Side-chain changes in a minibinder against prefoldin subunit 1

The starting design was a 71-residue minibinder that lay against two strands and a neighbouring helix of its target, prefoldin subunit 1 from Euacanthomorphacea. All structures and outcomes here were predicted by computation, and none was checked by experiment.

Target sequence: MLMVRLGWTKMAAPVDLELKKAFSELQVKMIDTQQKVKLADLQIDQLTRAQKHAKLTHAEIAKLPDNTRLYEGIGRMFILQSKEEINNLLMDKQKTVDDKIKELEQKKVYLERSVKDAEDNIREMLLSRRAQ

Starting design: GPPRLTPVNARYRTADGKIRSGPAVPADDAARELLPNSLPVFIDEPKTVEVEYDDGSIRTEPALPADAADQ

In silico complex, binder last:
Amino acid sequence: MLMVRLGWTKMAAPVDLELKKAFSELQVKMIDTQQKVKLADLQIDQLTRAQKHAKLTHAEIAKLPDNTRLYEGIGRMFILQSKEEINNLLMDKQKTVDDKIKELEQKKVYLERSVKDAEDNIREMLLSRRAQ
Amino acid sequence: GPPRLTPVNARYRTADGKIRSGPAVPADDAARELLPNSLPVFIDEPKTVEVEYDDGSIRTEPALPADAADQ
């Protein structure tokens, strides 16, 4: 809750239009941020599952004899691939997924900071008004 | 009967933009031909695949009819 999170006394004073606008803008920002963080969390969950699958597949392939024929399934077809090609694909996928997860985590940190900065601005406005 | 087009090669683009290709086997035929000395692996799920047929023609086809990514 905005009032609880800011730790302010109750807003019992007459309507300050600048302050009211700031609270309204913060509320919109918090809702928008919550939606973006939720989407980022869903994407991270999907990527984490893909990363685990790629790691397990890589480990299983490493156990196989070098002469094992590997076929990559791509729907209705299989494509013959070498062990080296499959390993390279899996390593590339793991790196891409890890980089995307790191990007999404950084986006979440930025979003949380943006909300905190807006809250701090309102706190400064309230303190200024109490001082006159 | 008339000659049948048999897939010989397939190509697709990975999520990071690389082209992968190789000799191709339809999945129905693969169940009989991949055993016992082959291992299927599933890494990417492309939506479309370029299929080269034995007459040299190339067609872009849906990769996974059961995928029904449009469902």

The binder's second strand paired with the backbone of target Phe78 and Leu80, and its third with target Arg69, Tyr71 and Gly73. Just beyond, binder Ile43 rested against Ile86, Leu89, Leu90 and Lys93 of the target helix.

In the first design, Val25Ile/Val41Leu, the predicted bond with the target was about as strong as at the start. Binder Ile25 reached target Tyr71, while Leu41 lost touch with target Ile61 and Glu72. Both kept their backbone pairing, and neither substitution was carried forward.

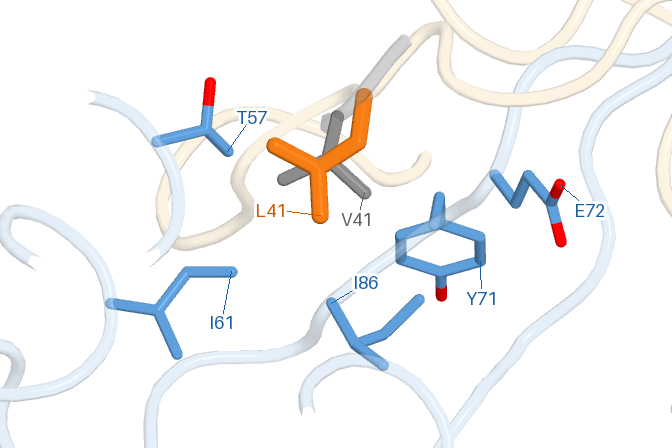
Val41Leu, with the old side chain in gray, the new in orange, and target Thr57, Ile61, Tyr71, Glu72 and Ile86 in blue. Here and below, any dashes link polar atoms that lie close in one sampled model; some don't hold up in repeat predictions, and the text doesn't count them.

According to the prediction, Pro23Thr/Val25Tyr/Val41Leu probably left recognition of the target intact. Binder Thr23 gave up proline's packing against target Leu80, Tyr25 met target Tyr71, and Leu41 exchanged target Glu72 for Leu70. All three strand positions kept their backbone hydrogen bonds, which may explain the tolerance.

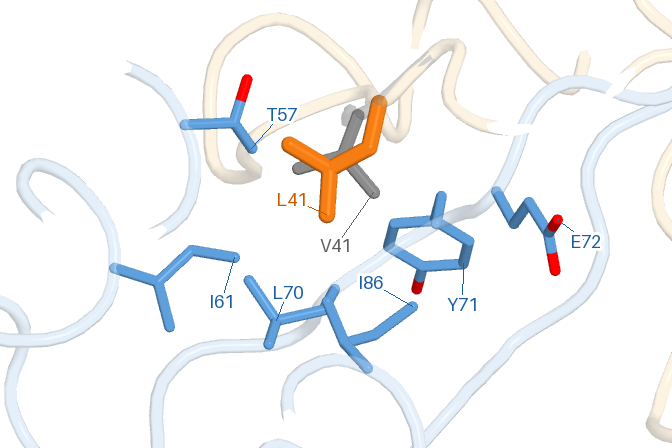
Val41Leu among target Ile61, Leu70, Glu72 and Ile86.

With Arg20Leu/Ala24Val/Leu64Asn, the modelled association seemed to hold. On the binder's second strand, Leu20 leaned on target Leu89 as arginine had, and Val24 made fuller contact with target Met77. Binder Asn64, in a loop, let go of target Gly75.

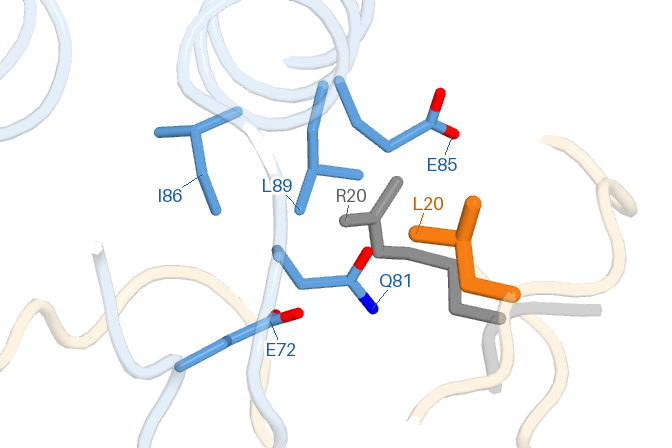
Arg20Leu beside target Glu85, Ile86 and Leu89.

The affinity predicted for Asn37His showed no real departure from the starting design. This binder loop residue had only brushed target Thr68 and Arg69, and histidine found no lasting partner, so there was probably little to lose.

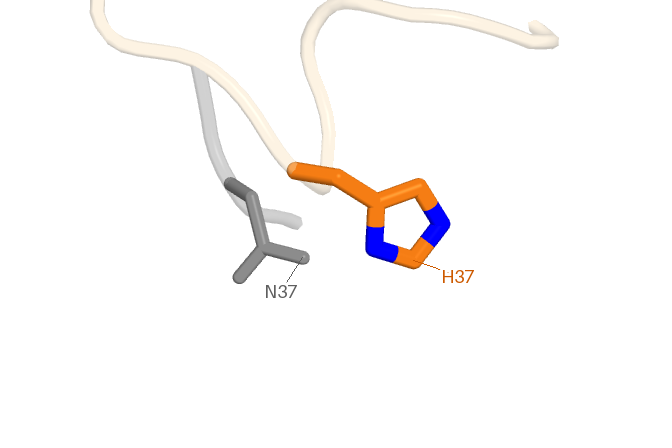
Asn37His, with the old binder laid onto the new pose and no target residue near enough to draw.

Against the starting design, Leu64Glu was predicted to be about as good a binder. Leucine had rested on target Gly75, which glutamate hardly reached. As with asparagine, a polar side chain seemed acceptable in this loop.

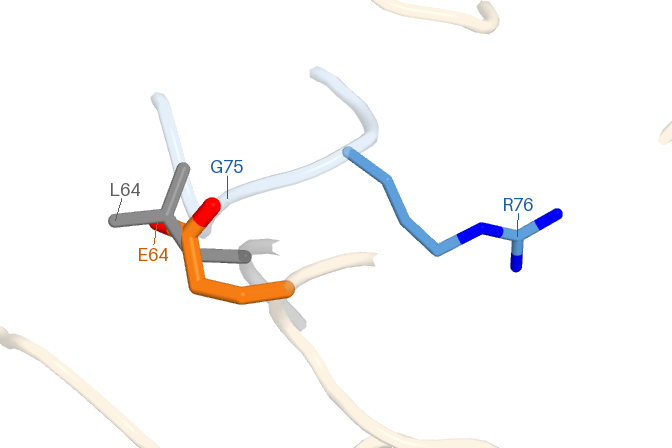
Leu64Glu near target Gly75 and Arg76.

For Pro40Val, binding was expected to be stronger than the starting design's. Both residues sat against target Phe78 from the binder's third strand, and no new contact explained the gain. Valine generally suits a strand better than proline, so it may have steadied the pairing on either side. This became the best design so far.

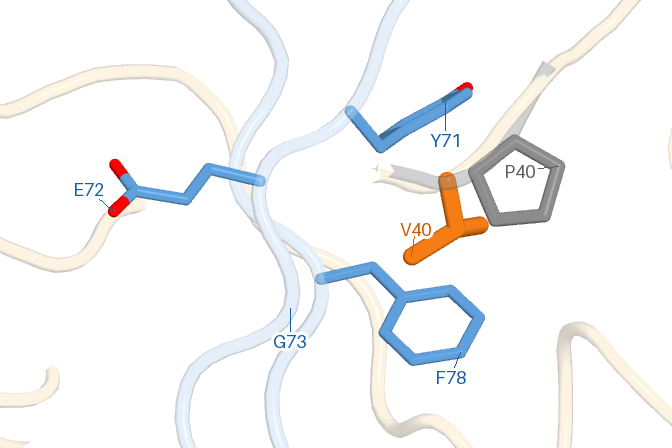
Pro40Val with target Tyr71, Glu72, Gly73 and Phe78.

In the Pro26Val/Phe42Val design, the computed bond with the target was about as strong as in the best design so far. Binder residue 26 still only grazed target Arg76 and Met77. In the loop, Val42 touched target Gly73 as phenylalanine had, suggesting that the ring was dispensable.

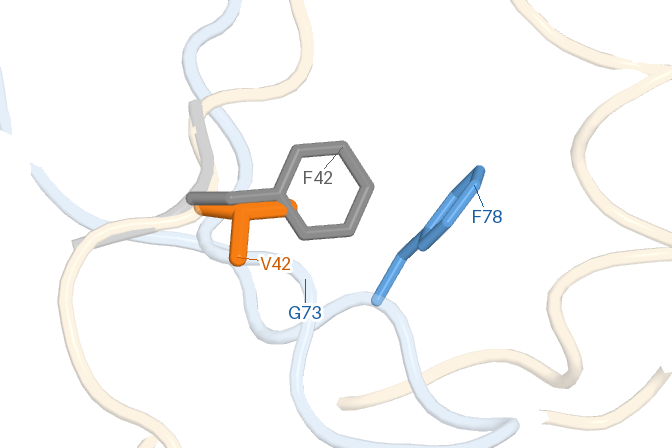
Phe42Val beside target Gly73 and Phe78.

As modelled, Val40Leu probably impaired recognition of the target. Leucine kept the contact with target Phe78 and added Tyr71, so lost packing was not the explanation. Valine branches close to the backbone, and that compact, strand-favoring shape may have fitted better than either leucine or proline.

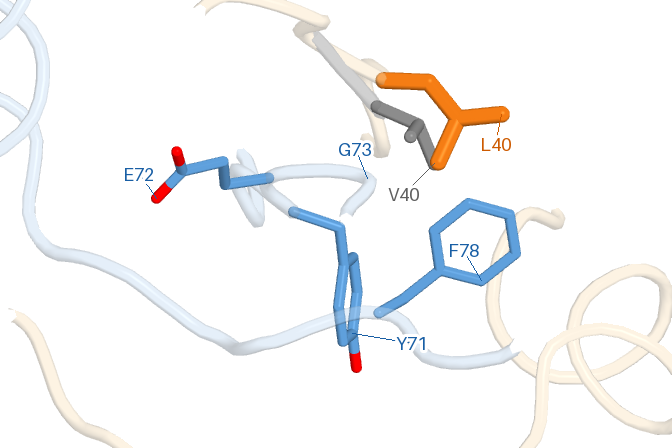
Val40Leu with target Tyr71 and Phe78.

With Ala10Met/Ala27Tyr, the predicted association seemed to deteriorate. On the binder's first strand, Met10 spread beyond target Ile79 to Ile74 and Met77. In its first helix, Tyr27 still touched target Arg76 but lost the backbone hydrogen bond to it, along with the contact with target Phe78. Either larger side chain could have been responsible.

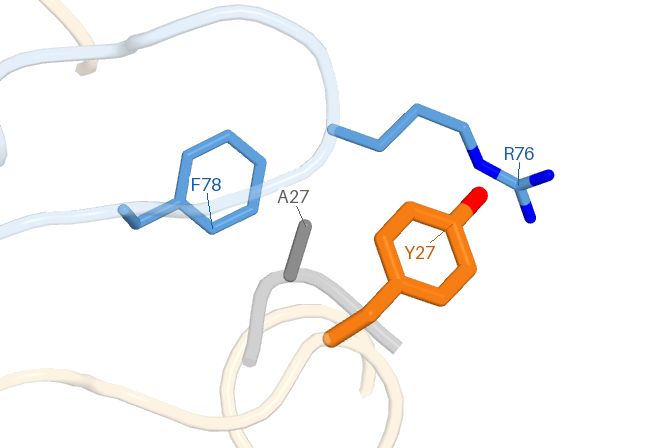
Ala27Tyr near target Arg76 and Phe78, with the old binder laid onto the new pose.

For Asp44Lys, predicted affinity declined from the best design so far. The binder's loop aspartate had sat near the like charge of target Glu72, so reversing it might have looked attractive. But lysine found no stable partner, and binder Ile43 lost its backbone hydrogen bond to target Lys93. That nearby positive charge may have repelled the new lysine.

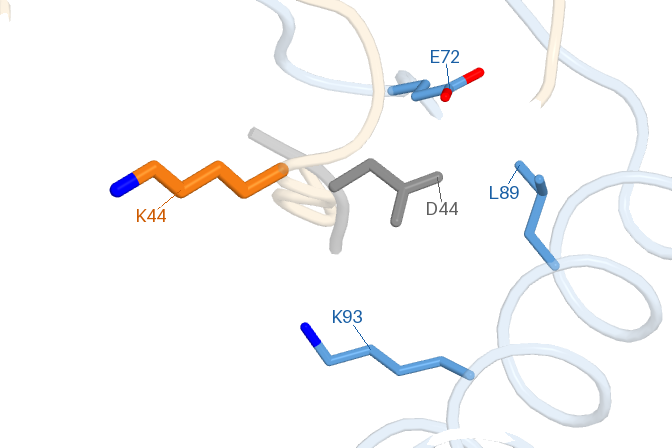
Asp44Lys with target Glu72, Leu89 and Lys93.

Compared with the best design so far, Ala27His/Val41Gln was predicted to be much the weaker binder. Binder His27 lost the backbone bond to target Arg76, Gln41 lost those to target Tyr71 and Gly73 as well as the packing against target Ile86, and the binder shifted position. A polar glutamine plausibly suited this hydrophobic spot poorly, though its effect could not be separated from histidine's.

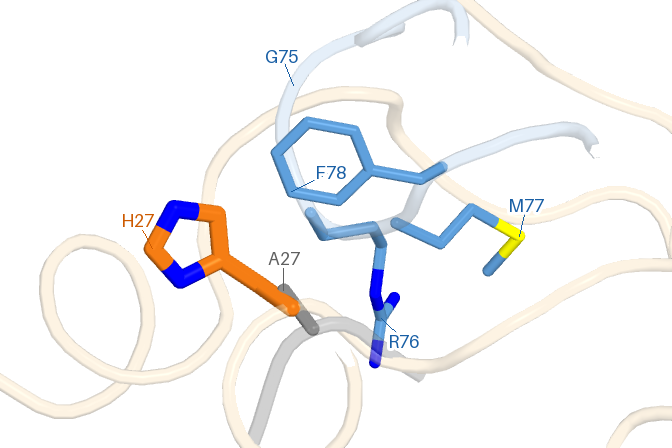
Ala27His beside target Gly75, Arg76, Met77 and Phe78.

For Ala10Leu, binding was expected to be weaker than in the best design so far. Leucine added target Met77 to alanine's contact with target Ile79, while binder Ser21 lost its backbone hydrogen bond to target Gln81. Extra bulk may have disturbed the binder's second strand, and a preference for a small residue would also fit the methionine design.

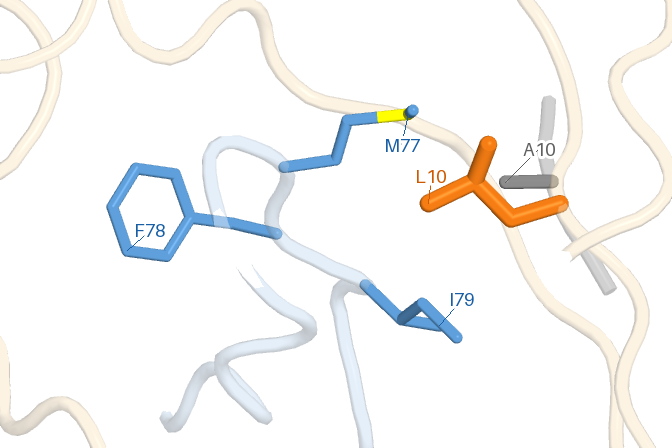
Ala10Leu with target Met77, Phe78 and Ile79.

In the Ala30Ile/Val49Ala design, the modelled bond with the target was weaker than in the best design so far. From the binder's helix, Ile30 touched target Tyr71 as well as Phe78, while residue 49, on its fourth strand, only skimmed target Ile74 before and after. These contacts did not account for the decline.

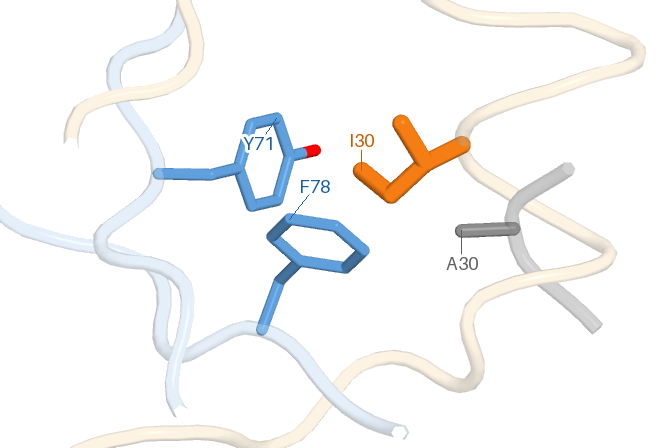
Ala30Ile beside target Tyr71 and Phe78.

According to the prediction, Val25Ile/Asp44Glu probably enhanced recognition of the target. Binder Ile25 kept its strand pairing and reached the ring of target Tyr71. Binder Glu44, a carbon longer than aspartate, lay against target Leu89 and made a backbone hydrogen bond to target Glu72, with the like charges no longer close. Ile25 had brought no gain alongside Leu41, which hinted at a role for glutamate without isolating it. Both substitutions were carried forward.

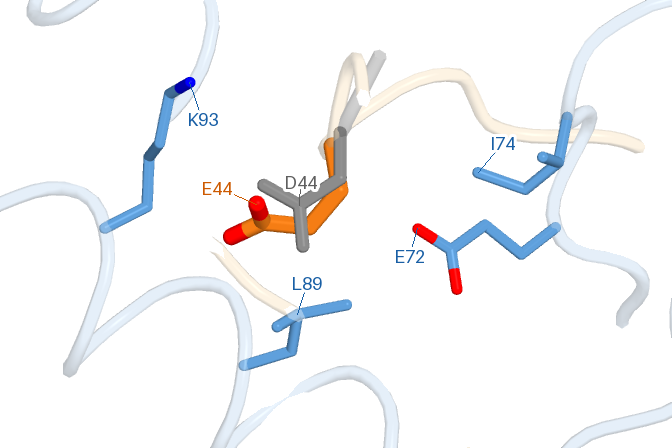
Asp44Glu among target Glu72, Ile74, Leu89 and Lys93.

With Ala27Arg, the computed association seemed to hold. Arginine preserved both the backbone bond to target Arg76 and the contact with target Phe78, and added packing against Arg76. A long, flexible side chain could evidently fit here, but alanine stayed.

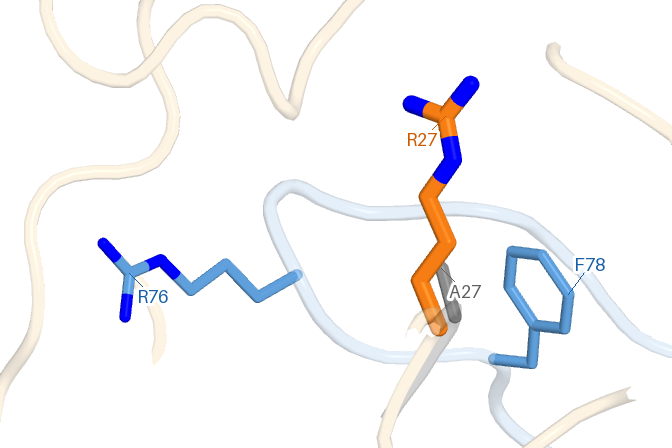
Ala27Arg with target Arg76 and Phe78.

The affinity predicted for Ala24Val/Ala27Pro/Ile43Pro fell far below that of the best design so far. Binder Val24 met target Met77, as it had in an earlier, tolerated design. Pro27, lacking an amide hydrogen, lost the backbone bond to target Arg76 and also left Phe78. Binder Pro43 touched target Glu72 and Leu89 but no longer packed against Ile86, Leu90 or Lys93. Either proline, or both, could have done the damage.

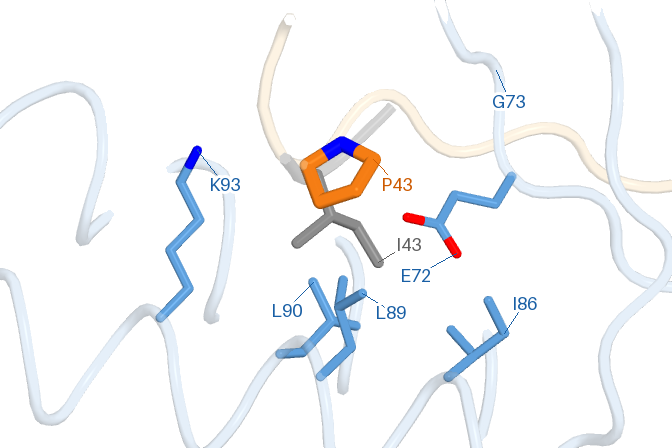
Ile43Pro with target Glu72, Ile86, Leu89, Leu90 and Lys93.

Against the best design so far, Ala15Ser/Asp16Ala/Tyr53Leu was probably the stronger binder, as modelled. In a binder loop, Ala16 removed a negative charge near target Asp92, and Ser15 came lightly against target Lys93 and Thr96. On the binder's fourth strand, Leu53 gave up tyrosine's hydrogen bond to target Arg76. Relief of repulsion was a plausible reason, although no substitution was tested alone. All three were kept.

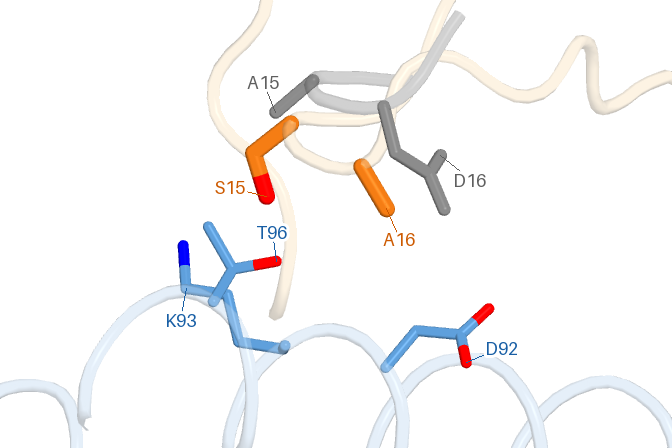
Asp16Ala and Ala15Ser near target Asp92, Lys93 and Thr96.

For Ala63Val, binding was expected to be on par with the best design so far. Valine settled against target Gly75, which alanine had scarcely reached, but this extra contact between loops seemed to count for little, and it was not kept.

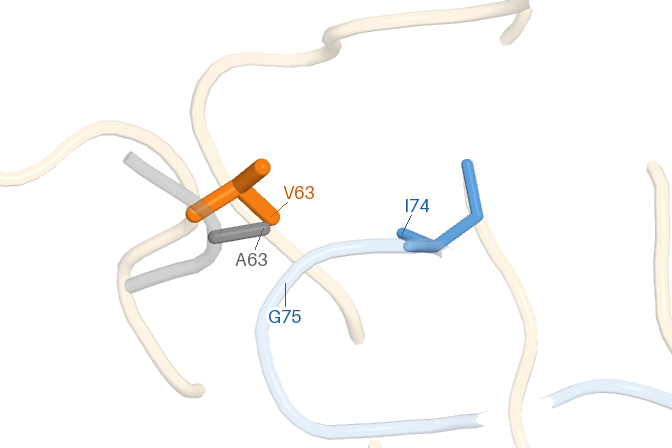
Ala63Val beside target Ile74 and Gly75.

In the Ala16Ser/Ala27Pro/Glu44Asp design, the predicted bond with the target was far weaker than in the best design so far. Binder Ser16 gained a hydrogen bond to target Asp92, and Asp44 traded packing against target Leu89 for a salt bridge with Lys93. Binder Pro27 again lost the backbone bond to target Arg76 and the contact with Phe78, making it a likely but unproven contributor.

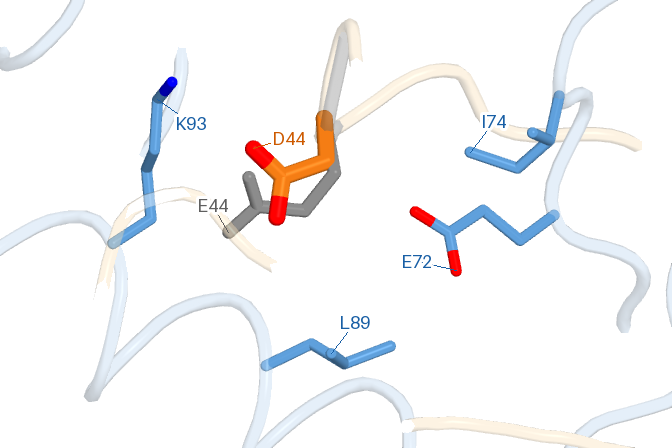
Glu44Asp with target Glu72, Ile74, Leu89 and Lys93.

The best design overall therefore carried Ala15Ser/Asp16Ala/Val25Ile/Pro40Val/Asp44Glu/Tyr53Leu. It was predicted to bind far better than the start, with a confidently modelled interface.

Final design: GPPRLTPVNARYRTSAGKIRSGPAIPADDAARELLPNSLVVFIEEPKTVEVELDDGSIRTEPALPADAADQ

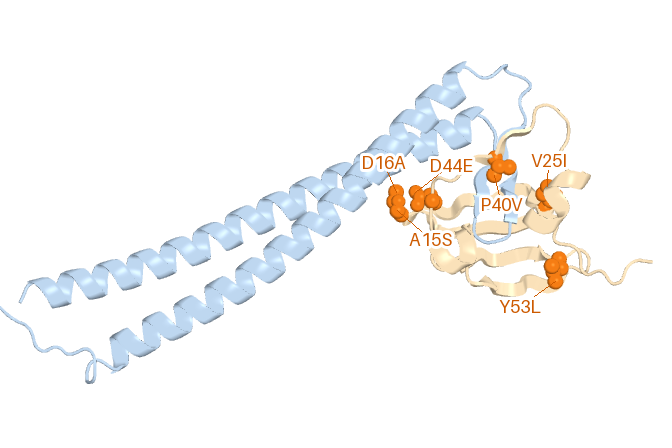
The final complex, with the target in pale blue, the binder in pale orange and the side chains that differ from the start as orange spheres.

Taken together, the predictions favored a binder that paired with both target strands, through binder residues 23, 25, 39 and 41, and covered target Tyr71 and Phe78 with modest hydrophobic side chains. Valine at binder position 40 was the clearest preference, beating both proline and leucine. Position 41 accepted valine or leucine, position 25 accepted isoleucine, and position 10 did best as alanine. At binder position 27, alanine or arginine kept the backbone bond to target Arg76, although one design lost that bond without penalty.

Along the target helix, the favored binder had hydrophobic Ile43, glutamate at 44 and an uncharged residue at 16, facing target Asp92, all preferences drawn from combined substitutions. The predictions argued directly against binder Leu10, Leu40 and Lys44, and less directly against proline at 27 or 43, aromatic rings at 27 and glutamine at 41. Extra packing or a new salt bridge was no guarantee of a predicted gain, and fitting the paired backbones appeared to matter more.